The binder, a nanobody, covers a surface of a DUF7718 domain-containing protein made up mostly of β-strands, with adjoining loops. Arginines and glutamates lie there alongside leucines and aromatic side chains.

Target sequence: MKLTRHTYLLTLNDRKRHEHVTEQGAVKQFTVQYETFIEGNWCPVIRYDTAHGFPHMDRIRPDDTVEKIPLLTKDLGEALTFADQDIDENWARYKEAYLKRKRA

Starting nanobody: EVQLVESGGGLVQPGGSLTLSCAASGSGFSNYDMAWYRQAPGKKRELVAEIDDEGNTEYMDSVKGRFTISRDNAKNSVYLQMNSLRAEDTAVYYCAANNGRDWESNKNHWGQGTLVTVSS

Here is the predicted structure of the unmutated complex.
């Protein structure tokens, strides 16, 4: 089993954390998370992971409540690729929504 | 659990060099992502450089090629080599530790800071 882990700075205050495990070339589990730096801490905003045995997306609110959204694909490699791309393309939109709820 | 103490700050002329050190106490240093942040008067604290538990590094654009972050897990220490210093680098520099295995709210552990002044 091989662990791959990396942190990508999107800006000085925004990062994507990526971790996945492969076995014989097949993805077995992953976590990919967008975080933003607020008041000295990295705060999770979006998390894609394979907890509970299926790939899903968590929308994390400033009060730490979570909206859990299952992904349609059961293929973990496709889900991982989608998770990485979604965060790379949409993190700013997710940040704006998160911050709007924080101010509300 | 982890405590961080910075050292190595001081007064230096433009173009000069300094090495900052951060000594960590407590267990689990090798599992932490370590970083240097800085805060100039009246400004927000900003990330300068980060080194993960595997030794991979990231830098803010304005310090790339001038600053080098490194770690020594045997000594529970992280370093920032600062070369070609400019007046804009003047700030209090903070060492930070972040548990890279914690996916919930990632609270940084902060040191007390060390002042770097770049002035003629």

All structures and binding outcomes here are computed predictions, not measurements. Residues are numbered sequentially along each chain, not by an antibody scheme. Each step mutates the reference, meaning the best nanobody so far, so mutated residues always belong to the binder.

## Step 1: Positions 58 and 101

Glu58 to Tyr changes a CDR2 residue resting on target Leu9, and Arg101 to Trp removes a CDR3 positive charge near target Arg5. The predicted result is a setback. The model cannot place this variant reliably, so contacts do not explain the loss.

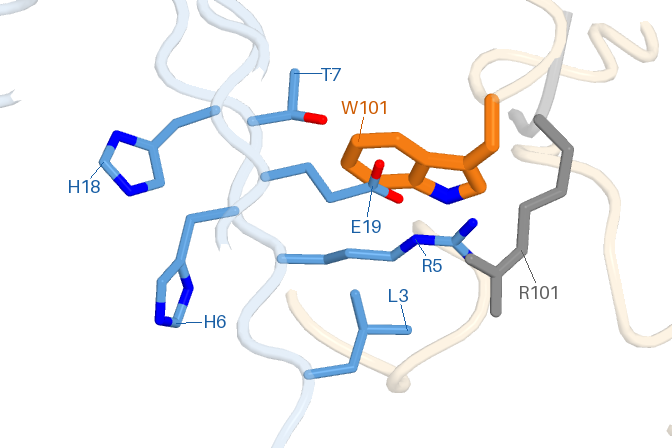
Arg101 to Trp, with the old side chain gray, the new one orange and target residues, including Arg5, His18 and Glu19, blue. Only one of the repeated predictions is pictured each time, with dashes for its possible hydrogen bonds; the text goes by what most predictions agree on, which may be fewer bonds.

## Step 2: Position 52

Asp52 to Tyr alters a CDR2 residue with no persistent target contact. The model suggests that this leaves affinity much higher than before, and the variant becomes the reference. Tyr52 lies against target Thr7, although binder Tyr37 loses its hydrogen bond to target Trp42. The ring probably covers strand surface that the short, charged aspartate leaves unused.

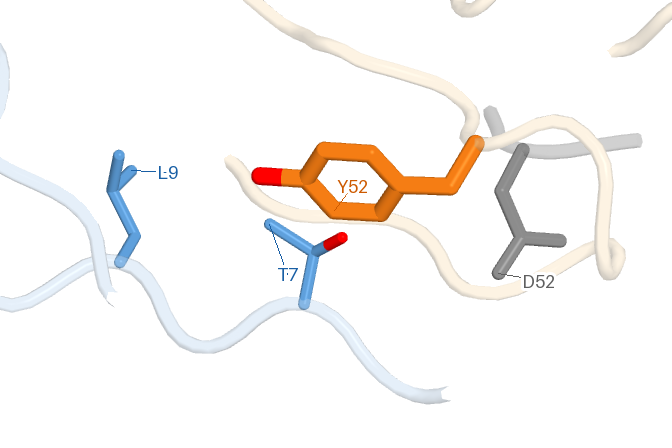
Asp52 to Tyr beside target Thr7 and Leu9.

## Step 3: Positions 50 and 56

Glu50 to Phe and Asn56 to Ser both fall in CDR2. Glu50 forms a salt bridge with target Arg15, while Asn56 touches and hydrogen-bonds to target His6. The pair makes for a much worse predicted binder. No dependable complex emerges, but phenylalanine cannot pair with the arginine's charge, and serine may be too short to reach the histidine.

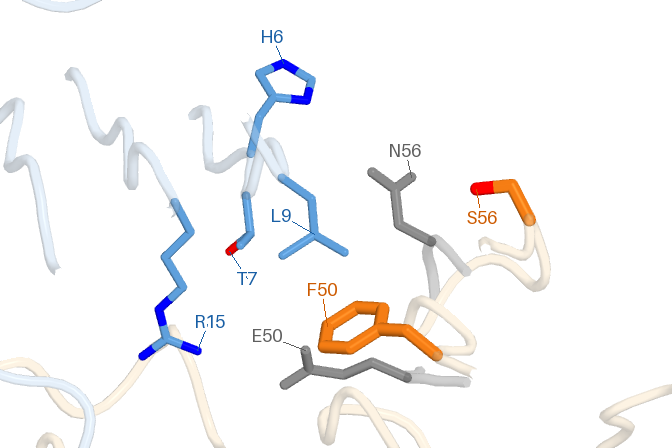
Glu50 to Phe and Asn56 to Ser near target His6, Thr7, Leu9 and Arg15.

## Step 4: Position 103

Trp103 to Pro replaces a CDR3 ring lying across target Arg17, Glu19, Thr31 and Gln33. The tryptophan's backbone also hydrogen-bonds to target Gln33 and Arg47. In the model, this is a large setback.

Proline keeps those backbone bonds but none of the packing. Binder Asp33 gains a salt bridge to target Arg17, while binder Asp102 loses its backbone bond to it. The broad indole surface therefore seems to be what matters.

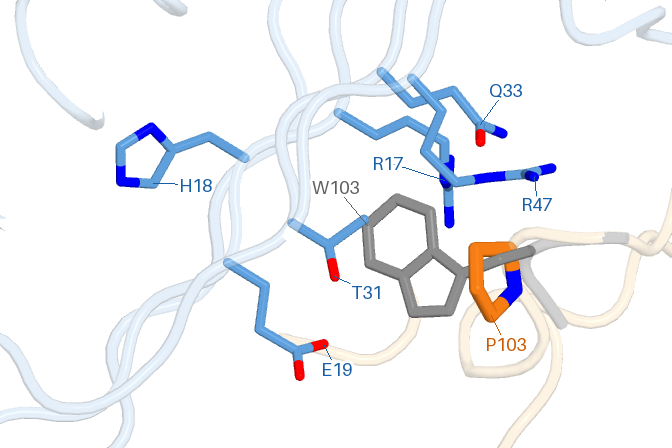
Trp103 to Pro among target Arg17, Glu19, Thr31, Gln33 and Arg47.

## Step 5: Positions 98 and 106

Asn98 to Glu and Asn106 to Lys add charges to CDR3. Asn98 hydrogen-bonds to target Arg15. Asn106 hydrogen-bonds to target Glu35 and rests on target Trp42, with a bond between their backbones. Predicted affinity is lower than before.

Glu98 forms a salt bridge with target Arg15, and Lys106 shifts to target Cys43, Pro44, Pro62 and Asp64. Binder Tyr37 regains its bond to target Trp42, but binder Glu58, Arg101 and Asp102 lose contacts. The new interactions apparently do not repay those displaced.

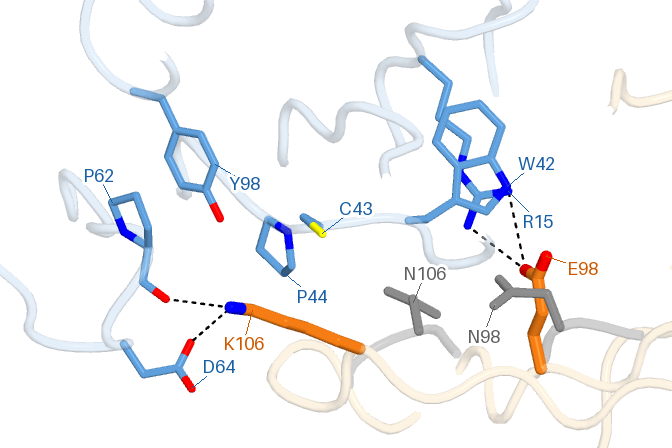
Asn98 to Glu and Asn106 to Lys with target Arg15, Trp42, Pro44 and Asp64.

## Step 6: Positions 100 and 101

Gly100 to Asp accompanies Arg101 to Glu. The glycine backbone hydrogen-bonds to target Arg17, and Arg101 lies against target Arg5 despite their like charges. Together the mutations make for a far worse modeled binder, with no reliable placement. Acids might seem suited to these arginines, but aspartate could strain the loop, or the already acidic neighborhood in the binder could repel them.

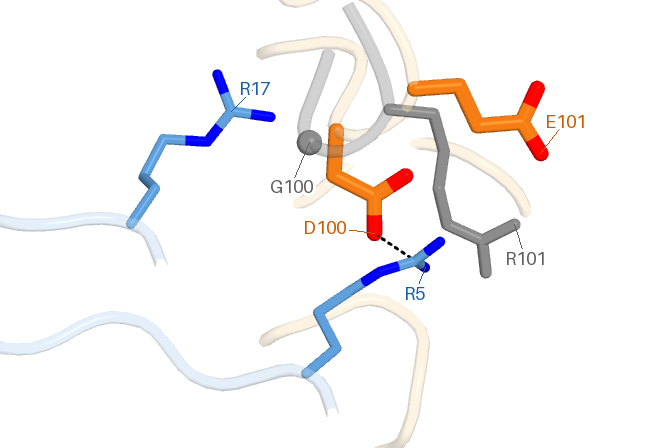
Gly100 to Asp and Arg101 to Glu near target Arg5 and Arg17.

## Step 7: Position 106

Asn106 to Asp turns the amide touching target Glu35 and Trp42 into an acid of similar size. The prediction is a large setback.

Asp106 leaves both partners for a salt bridge with target Arg17, which binder Asp33 also engages. Binder Trp103 gains contact with target His18, but backbone bonds from binder Gly100 and Asp102 to target Arg17, and from Trp103 to target Arg47, disappear. Repulsion from target Glu35 plausibly displaces the loop.

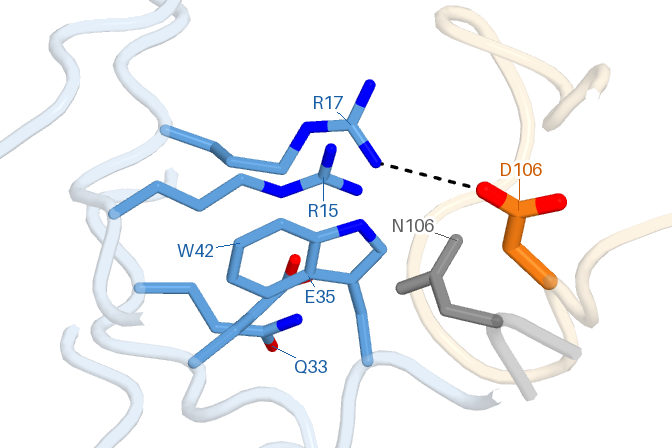
Asn106 to Asp near target Arg17, Glu35 and Trp42.

## Step 8: Positions 52 and 106

Tyr52 to Val shrinks the side chain on target Thr7, and Asn106 to Glu replaces the partner of target Glu35 and Trp42. The model puts affinity far below that of the reference.

Val52 still touches target Thr7, but Glu106 sits near the like charge of target Asp64. Binder Trp103 gains a hydrogen bond to target Glu19, while binder Asp53 loses its salt bridge to target Arg5. Repulsion at 106 is a likely contributor, though the smaller valine may also cost something.

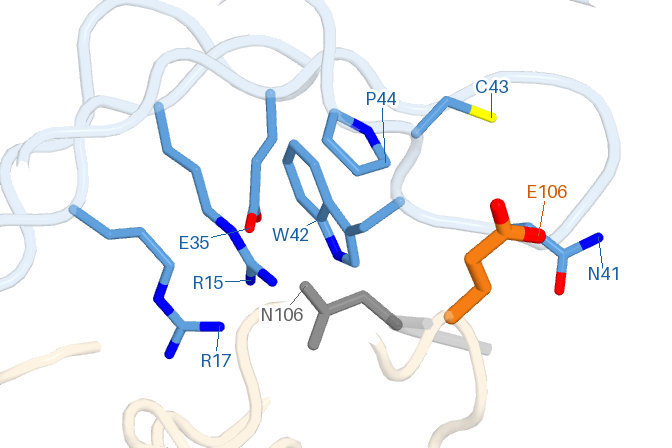
Asn106 to Glu with target Glu35, Trp42 and Pro44.

## Step 9: Positions 50 and 103

Glu50 to Trp replaces the acid paired with target Arg15, and Trp103 to Gln replaces the ring spanning target Arg17, Glu19, Thr31 and Gln33. The variant is expected to be a much worse binder. Its position on the target is uncertain, but giving up both the charge pair and the ring is a plausible cause.

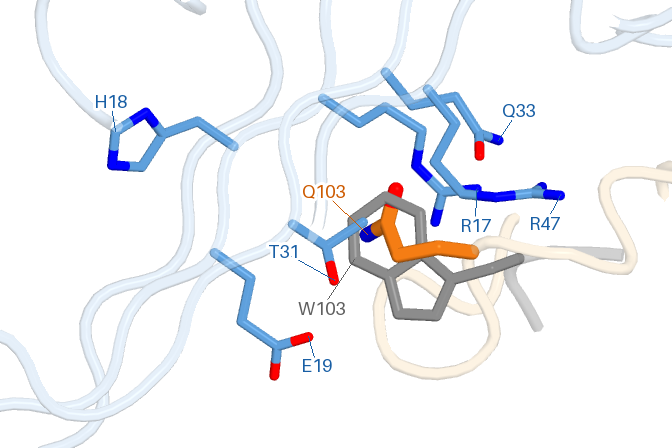
Trp103 to Gln among target Arg17, Glu19, Thr31 and Gln33.

## Step 10: Positions 102 and 103

Asp102 to Asn changes a residue whose backbone bonds to target Arg17, and Trp103 to Pro removes the ring covering that arginine and its neighbors. The computed outcome is a large setback.

Asn102 makes no lasting contact, and Pro103 only grazes target Gln33, Pro44 and Arg47. Binder Gly100 and Asn106 also lose contacts, although binder Asp33 pairs with target Arg17. Given step 4, the proline alone could account for the loss.

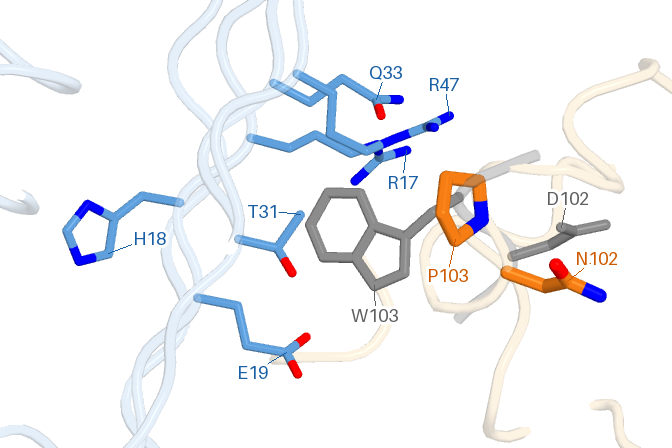
Asp102 to Asn and Trp103 to Pro near target Arg17, Gln33 and Arg47.

## Step 11: Positions 100 and 106

Gly100 to Ala adds a methyl group where the backbone bonds to target Arg17. Asn106 to Thr changes the residue touching target Glu35 and Trp42. The model suggests higher affinity than before, and both mutations enter the reference.

Ala100 keeps the backbone bond. Thr106 gives up the bond to target Glu35 but stays on target Trp42, adding a hydrogen bond to its backbone. Binder Glu54 gains a salt bridge to target Arg5 as binder Arg101 stops resting on it. These small, uncharged residues may steady the loop, though their contributions cannot be separated.

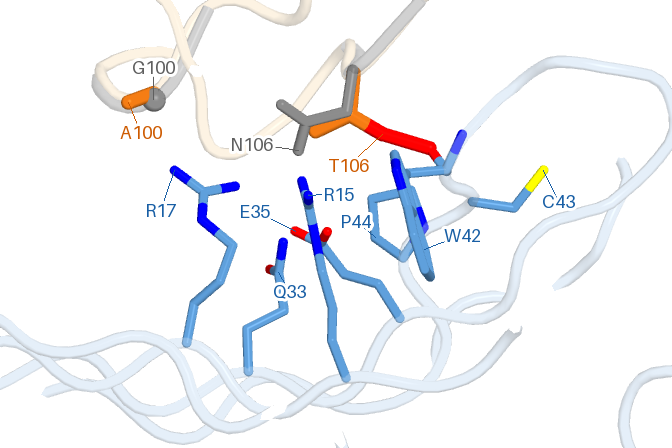
Gly100 to Ala and Asn106 to Thr with target Arg17, Glu35 and Trp42.

## Step 12: Positions 52 and 103

Tyr52 to Leu replaces the ring on target Thr7, and Trp103 to Leu the ring over target Arg17, Glu19, Thr31 and Gln33. They make for a much worse predicted binder.

Leu52 still meets target Thr7. Leu103 touches target Arg17, His18, Glu19 and Thr31, but loses the packing against target Gln33 and the bond to target Arg47. Binder Asn98 and Asn99 replace Ala100 and Asp102 in bonding to target Arg17, and binder Asn108 releases target Gly40. Hydrophobicity alone seems insufficient at one or both positions.

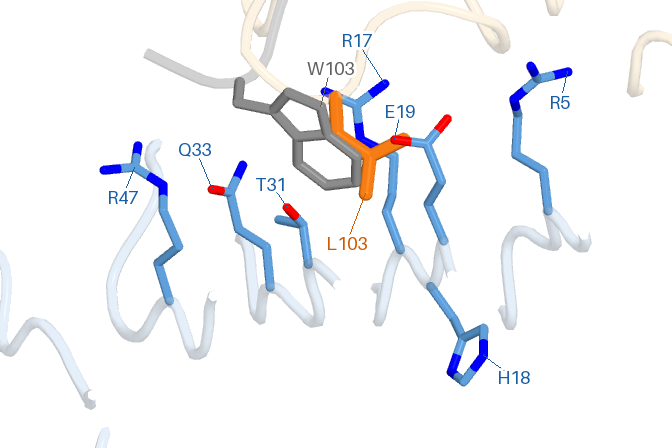
Trp103 to Leu among target Arg17, His18, Glu19 and Thr31.

## Step 13: Positions 101 and 105

Arg101 to Tyr removes the positive charge near target Arg5, and Ser105 to Asn changes a CDR3 residue without a stable target contact. The predicted result is an improvement, and both mutations are carried forward.

Tyr101 lies against target Arg5 and hydrogen-bonds to it, while Asn105 remains unengaged. The backbone of binder Ala100 also bonds to that arginine, and binder Thr106 settles against target Glu35 and Pro44. Exchanging repulsion for a polar aromatic contact is the likelier explanation, although neither mutation is tested alone.

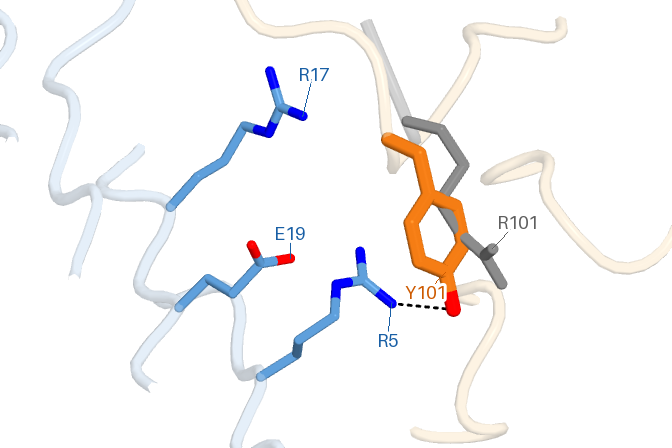
Arg101 to Tyr beside target Arg5, Arg17 and Glu19.

## Step 14: Positions 53 and 58

Asp53 to Tyr replaces the CDR2 acid paired with target Arg5, and Glu58 to Trp enlarges the residue on target Leu9. Modeled affinity is far lower than before.

Tyr53 touches and hydrogen-bonds to target Arg5, and Trp58 covers target Leu9 and Leu12. However, binder Met60 leaves target Leu12, binder Glu50 loses its salt bridge to target Arg15, and binder Asn108 releases target Gly40. The rings appear to gain surface at the expense of more valuable charge pairs.

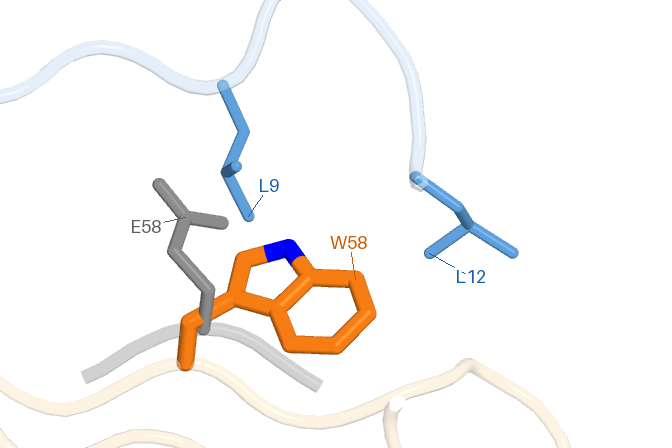
Glu58 to Trp beside target Leu9 and Leu12.

## Step 15: Positions 103 and 106

Trp103 to Pro removes the ring spanning target Arg17, Glu19, Thr31 and Gln33. Thr106 to Asn restores the starting residue where threonine touches target Glu35, Trp42 and Pro44. The combination makes for a far worse predicted binder. No trustworthy complex is obtained, but the result agrees with the effect of proline alone.

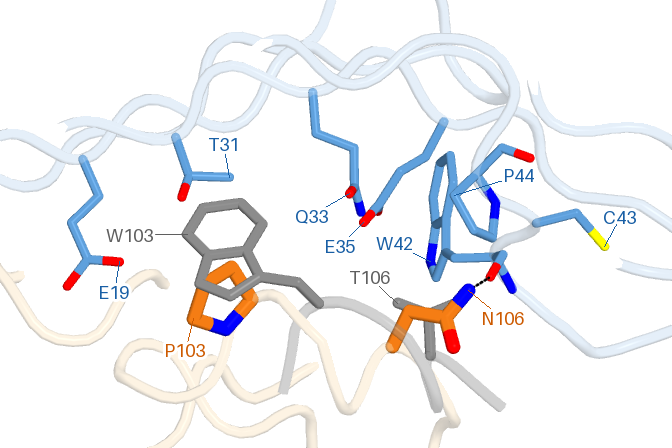
Trp103 to Pro and Thr106 to Asn with target Gln33, Glu35, Trp42 and Pro44.

## Step 16: Positions 53 and 103

Asp53 to Trp replaces the salt-bridge partner of target Arg5, and Trp103 to Asp substitutes an acid for the ring over target Arg17 and Glu19. The model reports a large setback and leaves the binding geometry unresolved. Losing the charge pair and the aromatic surface may both contribute.

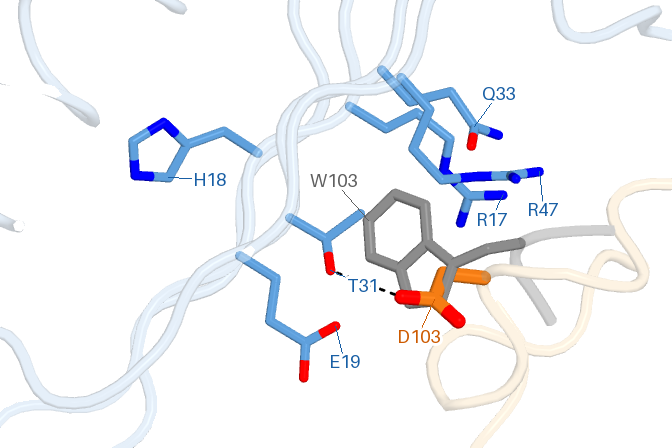
Trp103 to Asp among target Arg17, Glu19, Thr31 and Gln33.

## Final design and target preferences

The best design is the reference from step 13, carrying Asp52 to Tyr, Gly100 to Ala, Arg101 to Tyr, Ser105 to Asn and Asn106 to Thr. It is predicted to bind far better than the starting nanobody, and its interface is modeled with confidence.

Final sequence: EVQLVESGGGLVQPGGSLTLSCAASGSGFSNYDMAWYRQAPGKKRELVAEIYDEGNTEYMDSVKGRFTISRDNAKNSVYLQMNSLRAEDTAVYYCAANNAYDWENTKNHWGQGTLVTVSS

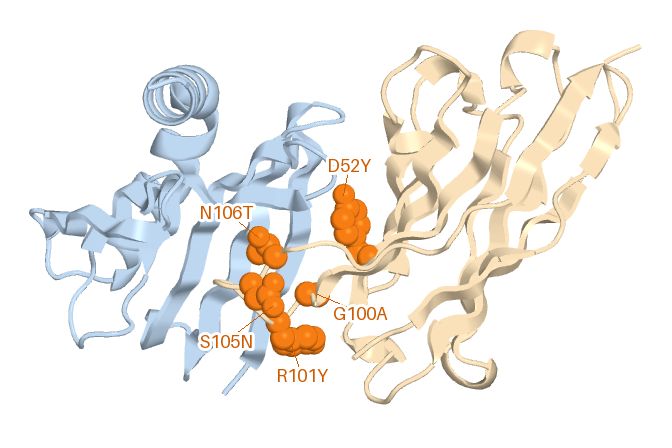
The final complex, with the target pale blue, the binder pale orange and side chains that differ from the start as orange spheres.

The predictions favor tryptophan at binder position 103, spread over target Arg17, Glu19, Thr31 and Gln33. Every variant lacking it fares much worse, although only proline is tested alone. Tyrosine at 52, against target Thr7, gives the clearest gain. Tyrosine at 101 beside target Arg5, alanine at 100 and threonine at 106 against target Trp42 are also favored, on the evidence of paired mutations.

The favored design keeps binder Glu50 and Asp53 opposite target Arg15 and Arg5. It also retains framework Tyr37 and Trp110 on target Phe37, and framework Met60 on target Leu12, though these positions are never mutated. The predictions argue against charged residues at 106, acids at 100 and 101 together, and bulky rings in place of the acids at 50, 53 and 58, with the caveat that those rings appear only alongside other mutations. New salt bridges seem to offer little when they displace the backbone hydrogen bonds and packing of CDR3.